# Fitting a minibinder to a MarR family regulator

A protein surface that mixes greasy side chains with charged ones poses an awkward chemical problem. Covering the hydrophobic groups releases water, but any polar group buried along the way needs a new partner. The site here was such a surface, largely helical, on a MarR family winged helix-turn-helix transcriptional regulator from Clostridium.

Target sequence: MLVNRLIEMNFDENKKYKDWFGKPFNINDQIISLKKEEKIVLYYLYKYGESPMGDITSSFGFAHSTTNYVVKNLEAKELVSVNPSQNDNRVRLINLTPKGHDLLILLMDHLEKISLKIISDLFPIICSNLKNELTDEEEKVLDKLLTKIHTSIKNIE

Starting minibinder: MSLEEKIAKVLIKQLEKAEKNGEKDVDYDFMDVIKILKEDDDLSEKEANNIIAKAIVIILRKGYEQEDEDKKDDYFDLALKLLRFYIVFMY

A model of the two together, with the target as the first chain:
Amino acid sequence: MLVNRLIEMNFDENKKYKDWFGKPFNINDQIISLKKEEKIVLYYLYKYGESPMGDITSSFGFAHSTTNYVVKNLEAKELVSVNPSQNDNRVRLINLTPKGHDLLILLMDHLEKISLKIISDLFPIICSNLKNELTDEEEKVLDKLLTKIHTSIKNIE
Amino acid sequence: MSLEEKIAKVLIKQLEKAEKNGEKDVDYDFMDVIKILKEDDDLSEKEANNIIAKAIVIILRKGYEQEDEDKKDDYFDLALKLLRFYIVFMY
């Protein structure tokens, strides 16, 4: 079946695309490499706005020290700001800087334009770990998704 | 309820709320996906990939059950956005 053929694709291509997403960006004449945890914190602040450190920690299930480390790295990159709360100056509020907001928008726009092609190539690879776990019906649904992805790529490219 | 069913349910609820409110381009909140995947601390990368793929299948099945072609397209859009979010932010 078509989905089974696509599932047999090489896993090494998956590593290639994963490394591609991790490549540095050149923003304001700087090269910035974002780790997964850093991207997720930026996304959180994009969705929820200025947030207490504790809310970020509880939302990700990170150890508290992990959230603090990630926020410190983002602050050093000037992508977030850390300020005391006006209501309680012991509470640290984290927010996107204009640079952080612009970087996240660039990341989402850039990857969106490329990601349809990468999704078309990667989705069968991701599903290859599901070999023998998919029903025939699930395979047919995935085939329809791949067809719509292919059509969407033609309309963008 | 399986993790993939929880993920599909929380996202379909957002889609259905957006349809009631007349929203056309839904800006989904995917933080619940992260929280649901973290409910099992022992998930491997392969297991997480499996859960996301199965959640996408559930969403697409629900979409194909719709009689309205615009609603079918809304479920396809949700499935694609879930896949994109996972690849860009979690994978």

All structures and binding outcomes were computed predictions, not measurements. Each variant made two changes to the binder and was compared with the reference, the best design up to that point, so neither change could be judged alone.

## p.Ile87Phe and p.Val88Ala

Predicted binding was stronger with p.Ile87Phe and p.Val88Ala, both in helix 4. Like the isoleucine, Phe87 lay against the target's Phe21, Leu122 and Ile126. Ala88 kept the valine's contact with target Leu111 and its backbone hydrogen bond to Lys39. With the partners unchanged, the contacts left the gain unexplained, although a larger ring might have filled that hydrophobic patch better. This variant became the reference.

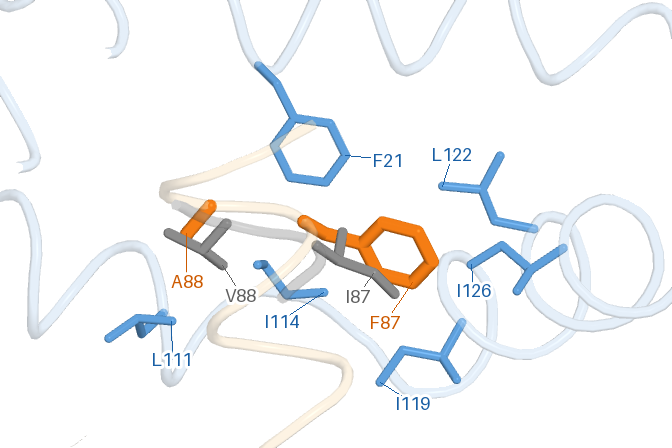
The p.Ile87Phe and p.Val88Ala changes near target Phe21, Leu111, Leu122 and Ile126, with old side chains in gray, new ones in orange and target residues in blue. Here and below, any dashes link polar atoms that lie close in one sampled model; the text goes by what most predictions agree on, which may be fewer bonds.

## p.Met31Ile and p.Lys54Arg

Combining p.Met31Ile in helix 2 with p.Lys54Arg in helix 3 was predicted to be advantageous. Ile31 retained the target's Tyr43, Tyr44, Tyr48 and Phe60 and added Lys47; a stiffer, branched side chain may have suited this aromatic cluster. Arg54, like the lysine, touched target Leu130 and formed a salt bridge with Glu133. Both changes were carried forward.

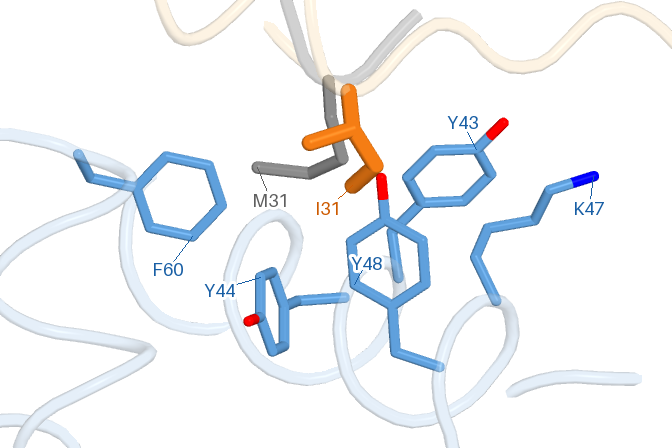
The p.Met31Ile change beside target Tyr43, Tyr44, Lys47, Tyr48 and Phe60.

## p.Lys38Glu and p.Leu80Ala

The variant with p.Lys38Glu and p.Leu80Ala ranked lower. In helix 2, residue 38 traded the target's Phe60 for Ile40 and a salt bridge with Lys36. In helix 4, Leu80 had reached target Leu116, Ile119 and Ile149, whereas alanine only grazed Ile119. The lost hydrophobic contact may have outweighed the new ion pair, and the reference stood.

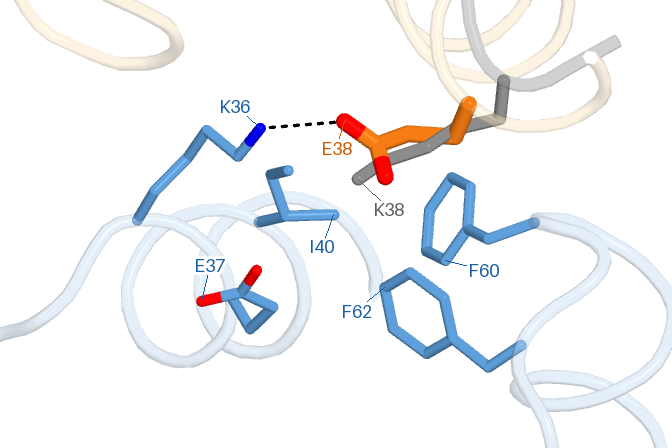
The p.Lys38Glu change near target Lys36, Ile40 and Phe60.

## p.Leu83Arg and p.Phe87Met

Predicted binding was much weaker after p.Leu83Arg and p.Phe87Met in helix 4. Residue 83 left the target's Phe123, touching Ile119 and hydrogen-bonding to Asn10 and Asn14 instead. Met87 kept target Phe21 and met Asn14, but lost Leu122 and Ile126. The binder moved, perhaps because this greasy stretch accommodated a charge poorly. Neither change was kept.

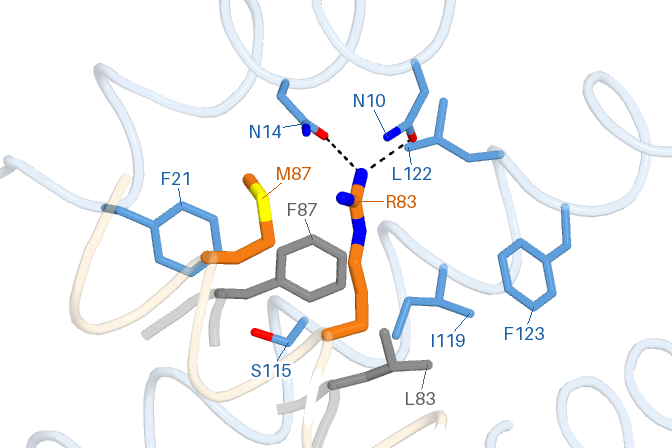
The p.Leu83Arg and p.Phe87Met changes among target Asn10, Asn14, Phe21, Ile119, Leu122 and Phe123.

## p.Asp77Tyr and p.Leu80Ala

Together, p.Asp77Tyr and p.Leu80Ala in helix 4 were predicted to be damaging. Tyr77 found the target's Leu116, where aspartate had lacked a stable partner. Ala80 still met target Leu116 and Ile119 but lost Ile149, and as the binder repositioned, its Phe76 left target Leu145. The added ring apparently did not compensate, so the reference remained.

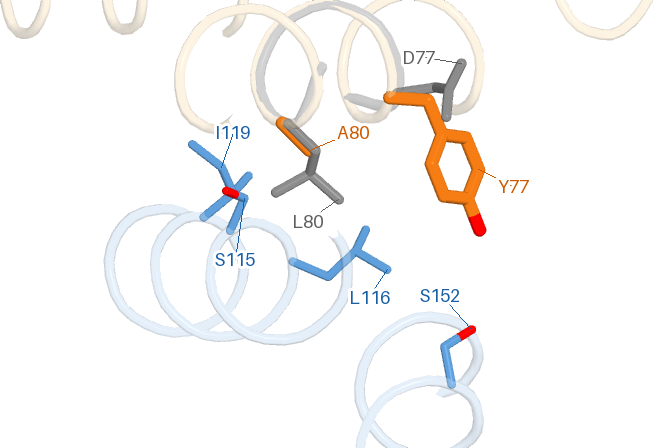
The p.Asp77Tyr and p.Leu80Ala changes near target Leu116 and Ile119, with the old binder laid onto the new pose.

## p.Tyr28Trp and p.Phe76His

The changes p.Tyr28Trp and p.Phe76His were predicted to be tolerated, ranking about level with the reference. Trp28, in a loop, made a backbone hydrogen bond to the target's Lys47, which tyrosine had only brushed. His76, in helix 4, kept target Lys148 but lost Leu145 and Ile149, while binder Lys81 gained a salt bridge with target Glu112. Gains and losses may have cancelled, and the pair was not adopted.

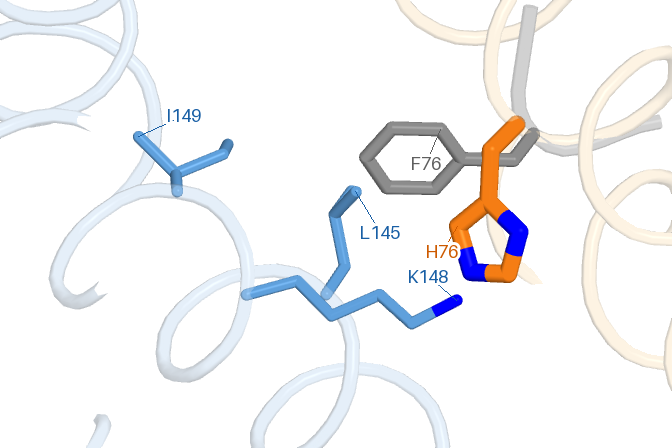
The p.Phe76His change beside target Leu145, Lys148 and Ile149.

## p.Arg54Gln and p.Met90Phe

With p.Arg54Gln and p.Met90Phe, the design ranked far lower and was set aside. Neutral Gln54 lost the target's Leu130 and the Glu133 salt bridge, leaving only a glancing contact with Met1. Phe90, in helix 4, sat more firmly against target Ile40 than methionine had. However, the binder shifted and its Asn49 and Asn50 lost contacts too, suggesting that helix 3 had loosened.

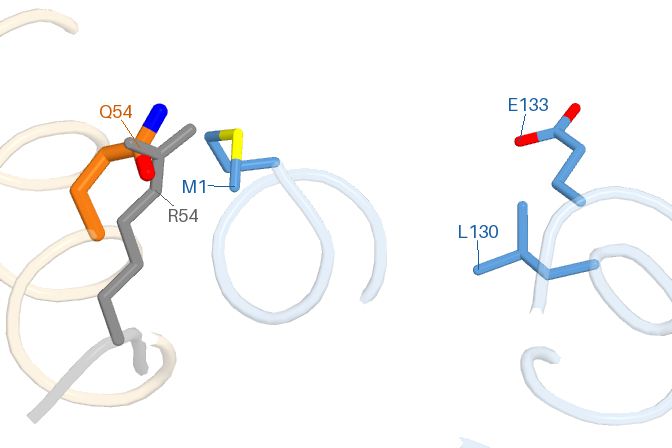
The p.Arg54Gln change with target Met1, Leu130 and Glu133.

## p.Arg61Leu and p.Tyr91Gln

The pair p.Arg61Leu and p.Tyr91Gln gave stronger predicted binding. In helix 3, Arg61 had only skimmed the target's Glu138 and Val141, whereas leucine found hydrophobic partners in Leu2 and Leu145. At the binder's C-terminus, residue 91 exchanged target Asn14, Lys18 and Phe21 for a backbone hydrogen bond to Lys39.

The binder also settled into a new position, with its Glu4 and Glu5 against target Ile7 and its Arg54 near the target's N-terminus. The benefit may have come from this wider rearrangement. This variant became the reference.

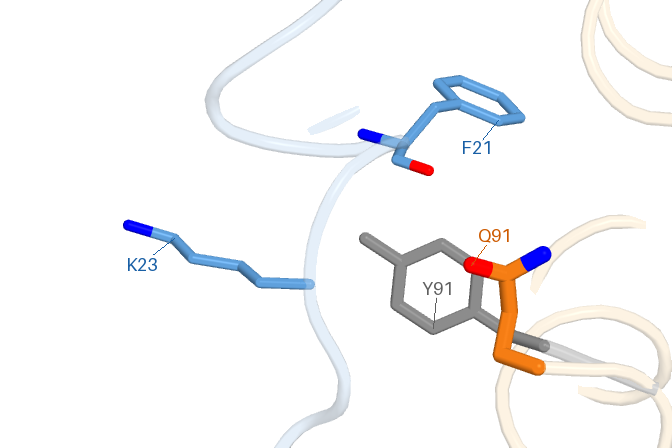
The p.Tyr91Gln change near target Phe21 and Lys23, with the old binder laid onto the new pose.

## p.Arg54Glu and p.Arg84Lys

Introducing p.Arg54Glu and p.Arg84Lys was predicted to be severely damaging. Arg54 had rested along the target's Leu6 and Ile7 and hydrogen-bonded to the Met9 backbone; glutamate, shorter and unable to donate that bond, had no lasting partner. In helix 4, Lys84 formed a salt bridge with target Glu112 and touched Ser115, but lost Met108 and Leu111. The binder was displaced, and both arginines were retained.

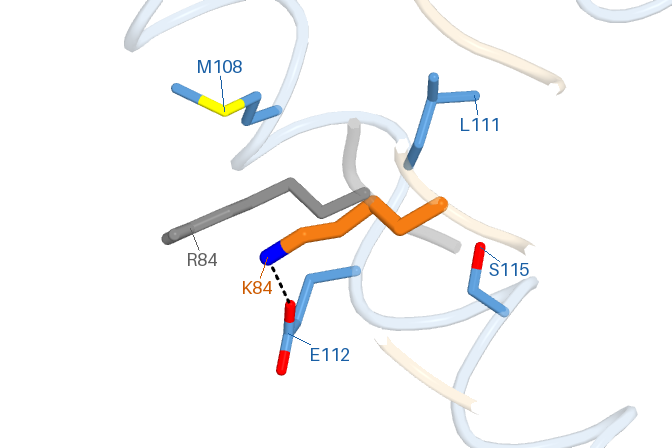
The p.Arg84Lys change beside target Met108, Leu111, Glu112 and Ser115.

## p.Ile56Val and p.Arg84Tyr

The p.Ile56Val and p.Arg84Tyr variant ranked far below the reference. Val56, in helix 3, gained the target's Phe123, where isoleucine had made no consistent contact. Tyr84 kept target Met108 and reached Phe21, Ser115 and the Leu107 backbone, but left Leu111 and Glu112. These new contacts came with a repositioning that pulled helix 1 off target Ile7, which may have cost more. Both changes were dropped.

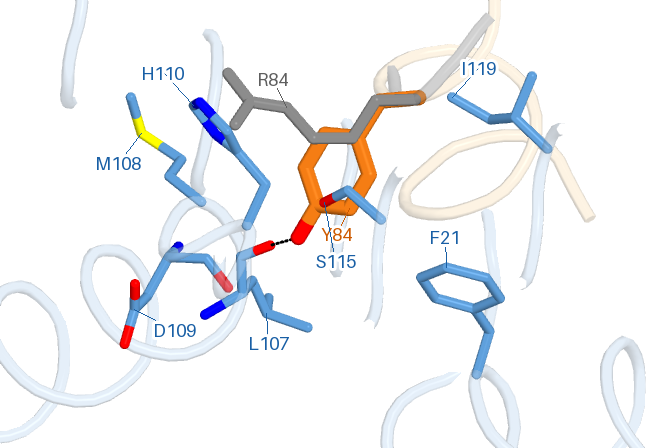
The p.Arg84Tyr change among target Phe21, Leu107, Met108 and Ser115, with the old binder laid onto the new pose.

## p.Tyr28Ile and p.Asn49Gln

Predicted binding became much weaker with p.Tyr28Ile and p.Asn49Gln. Residue 28 lost its backbone hydrogen bonds to the target's Tyr43 and Lys47. In helix 3, Asn49 had hydrogen-bonded through its backbone to target Tyr17, and had both touched Phe21 and bonded to its backbone. Gln49 instead met target Ile126 in a shifted complex. Hydrogen bonds depend on geometry, so one extra methylene may have mattered. The reference was unchanged.

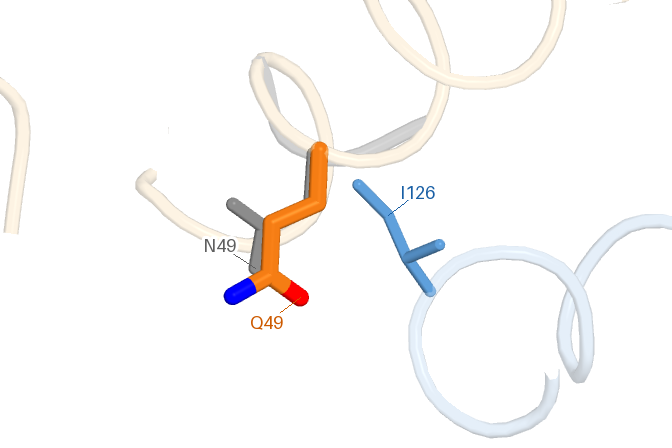
The p.Asn49Gln change near target Ile126, with the old binder laid onto the new pose.

## p.Asn49Gln and p.Phe76Lys

Pairing p.Asn49Gln with p.Phe76Lys was predicted to be highly damaging. Gln49 held no stable contact, and neighboring Asn50 lost its hydrogen bonds to the target's Phe11 and Asp12. Phe76 had nestled among target Leu116, Ile119, Ile149, Ser152 and Ile156, but lysine only brushed Ser152, probably a poor match for so hydrophobic a pocket. Neither change survived.

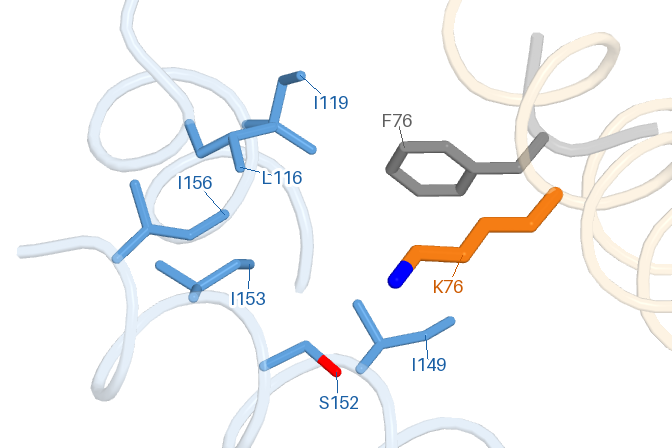
The p.Phe76Lys change with target Leu116, Ile119, Ile149, Ser152 and Ile156.

## p.Lys38Glu and p.Asp77Tyr

A variant carrying p.Lys38Glu and p.Asp77Tyr ranked much lower and was discarded. Glu38 again swapped the target's Phe60 for Ile40 and a Lys36 salt bridge, while residue 77 had no steady partner before or after. The binder moved, losing target Ile7 and the contact between its Asp29 and target Tyr48. The local contacts did not explain so large a drop.

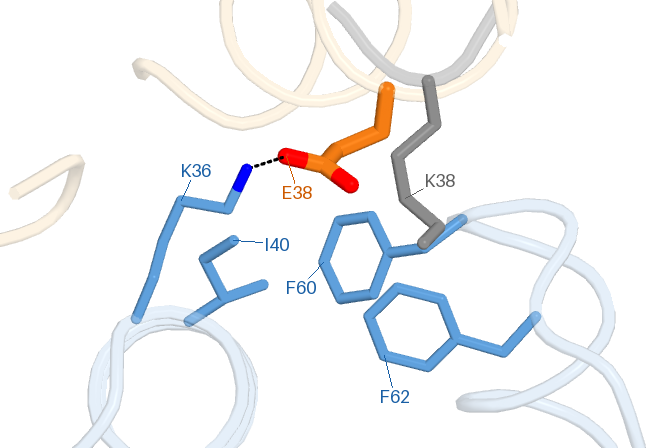
The p.Lys38Glu change beside target Lys36, Ile40, Phe60 and Phe62.

## p.Asn49Gln and p.Asp77Tyr

Much weaker binding was predicted for p.Asn49Gln with p.Asp77Tyr. Gln49 gave up the target's Tyr17 and Phe21 for a marginal touch on Asn129, Tyr77 found no partner, and the binder shifted away from target Ile7. The recurring loss of Asn49's hydrogen bonds was a plausible cause, though Tyr77 may have contributed. The reference held.

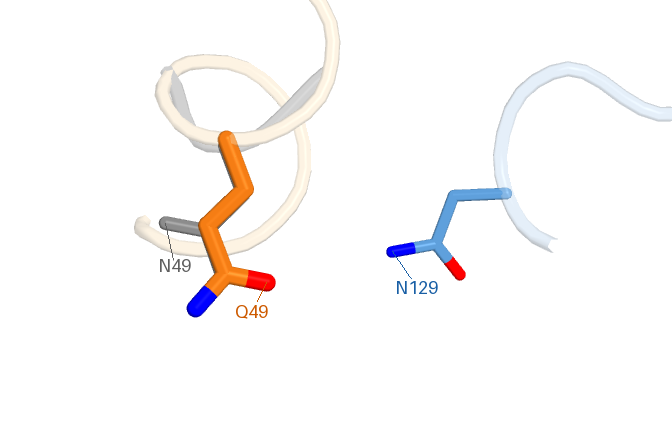
The p.Asn49Gln change near target Asn129, with the old binder laid onto the new pose.

## p.Asp77Tyr and p.Leu80Ala on the newer reference

On this background, p.Asp77Tyr and p.Leu80Ala ranked far lower. Tyr77 reached the target's Leu116, but Ala80 kept only that same residue, losing Ser115 and Ile119. Further away, binder Arg54 lost target Leu6. As before, a neighboring ring seemed no substitute for leucine's reach, and the pair was rejected.

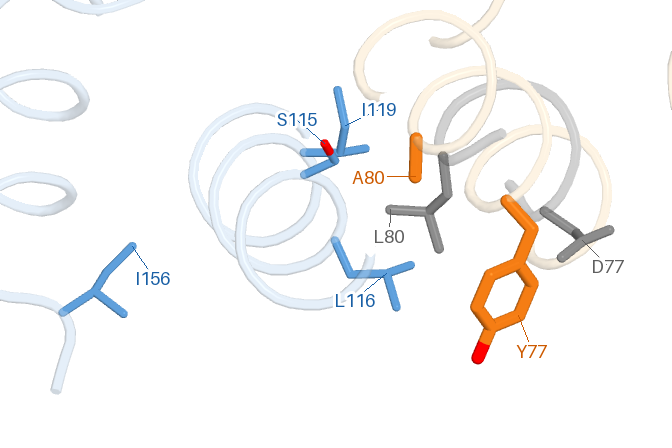
The p.Asp77Tyr and p.Leu80Ala changes beside target Ser115, Leu116 and Ile119.

## p.Tyr28Ile and p.Leu80Ala

The combination of p.Tyr28Ile and p.Leu80Ala was predicted to be very damaging. Ile28 again lacked the backbone hydrogen bonds to the target's Tyr43 and Lys47, perhaps because branching near the backbone altered the loop. Ala80 lost target Leu116 and scarcely reached Ser115 and Ile119. With separate patches disturbed, the binder sat differently, and the reference stayed.

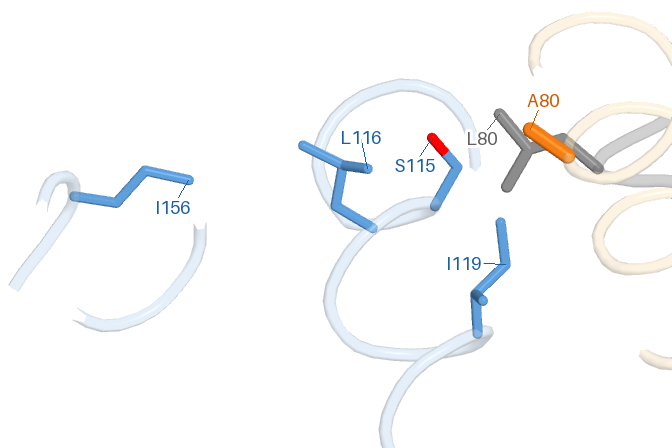
The p.Leu80Ala change near target Ser115, Leu116 and Ile119.

## p.Asp29Glu and p.Lys46Asp

Predicted binding was far weaker with p.Asp29Glu and p.Lys46Asp. In the loop, the longer Glu29 kept its hydrogen bond to the target's Tyr48 but no longer nestled against Lys47 and Tyr48, and binder Tyr28 and Phe30 lost their bonds to target Tyr43. In helix 3, Asp46 put a negative charge beside target Asp12, where lysine had rested, probably causing repulsion. Neither change was taken up.

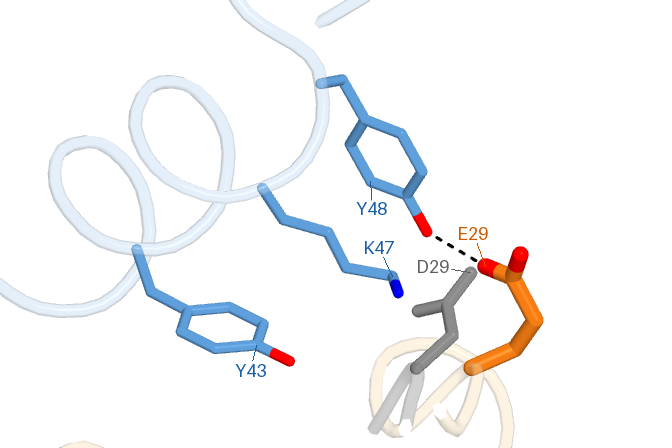
The p.Asp29Glu change beside target Tyr43, Lys47 and Tyr48.

## p.Arg54Glu and p.Arg84Ile

With p.Arg54Glu and p.Arg84Ile, the design ranked far lower. Glu54 hydrogen-bonded to the target's Asn4 but abandoned Leu6, Ile7 and Met9. Ile84 kept target Glu112 and met Ser115 and Leu116, but lost Met108 and Leu111 as the binder moved. Arginine's long stem and polar tip seemed hard to replace, and the reference was retained.

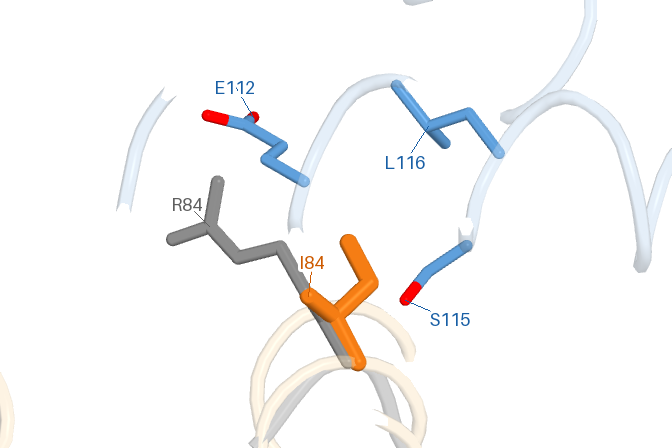
The p.Arg84Ile change near target Glu112, Ser115 and Leu116, with the old binder laid onto the new pose.

## What the predictions favored

The best design carried p.Met31Ile, p.Lys54Arg, p.Arg61Leu, p.Ile87Phe, p.Val88Ala and p.Tyr91Gln. It ranked far above the start, with a confidently predicted interface.

Final minibinder: MSLEEKIAKVLIKQLEKAEKNGEKDVDYDFIDVIKILKEDDDLSEKEANNIIARAIVIILLKGYEQEDEDKKDDYFDLALKLLRFYFAFMQ

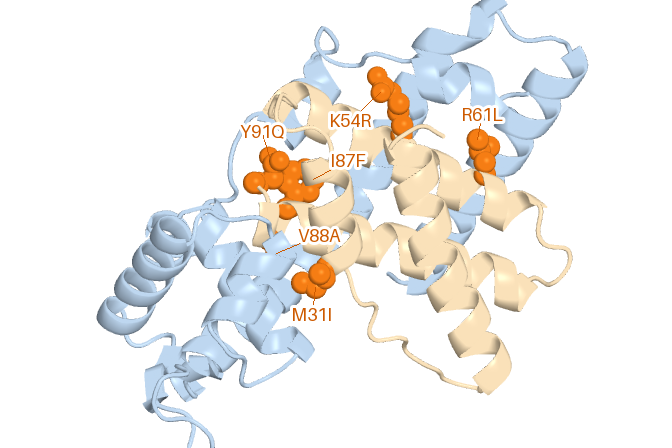
The whole final complex, with the target in pale blue, the binder in pale orange and side chains that differ from the start as orange spheres.

The predictions favored hydrophobic side chains along helix 4, with binder Phe76, Leu80 and Leu83 covering the target surface around Ile119, and Phe87 against target Trp20, Phe21, Phe25 and Ile118. Elsewhere, binder Ile31 occupied the aromatic cluster around target Tyr43, and Leu61 met target Leu2 and Leu145.

Polar positions appeared to need the right length as well as the right chemistry. The models favored short side chains at binder Asp29 and Asn49, and a loop around Tyr28 able to hydrogen-bond through its backbone to target Tyr43 and Lys47. They also favored arginine at binder 54 and 84, reaching the target's Leu6 and Met108 regions respectively.

Because changes came in pairs, the warnings were inferences. The predictions argued against shrinking binder Leu80, lengthening Asn49, placing a charge at 76 or 83, or using isoleucine at 28, tyrosine at 77 or an acid at 38, 46 or 54. They favored keeping hydrophobic coverage and backbone hydrogen bonds over trading them for a new salt bridge.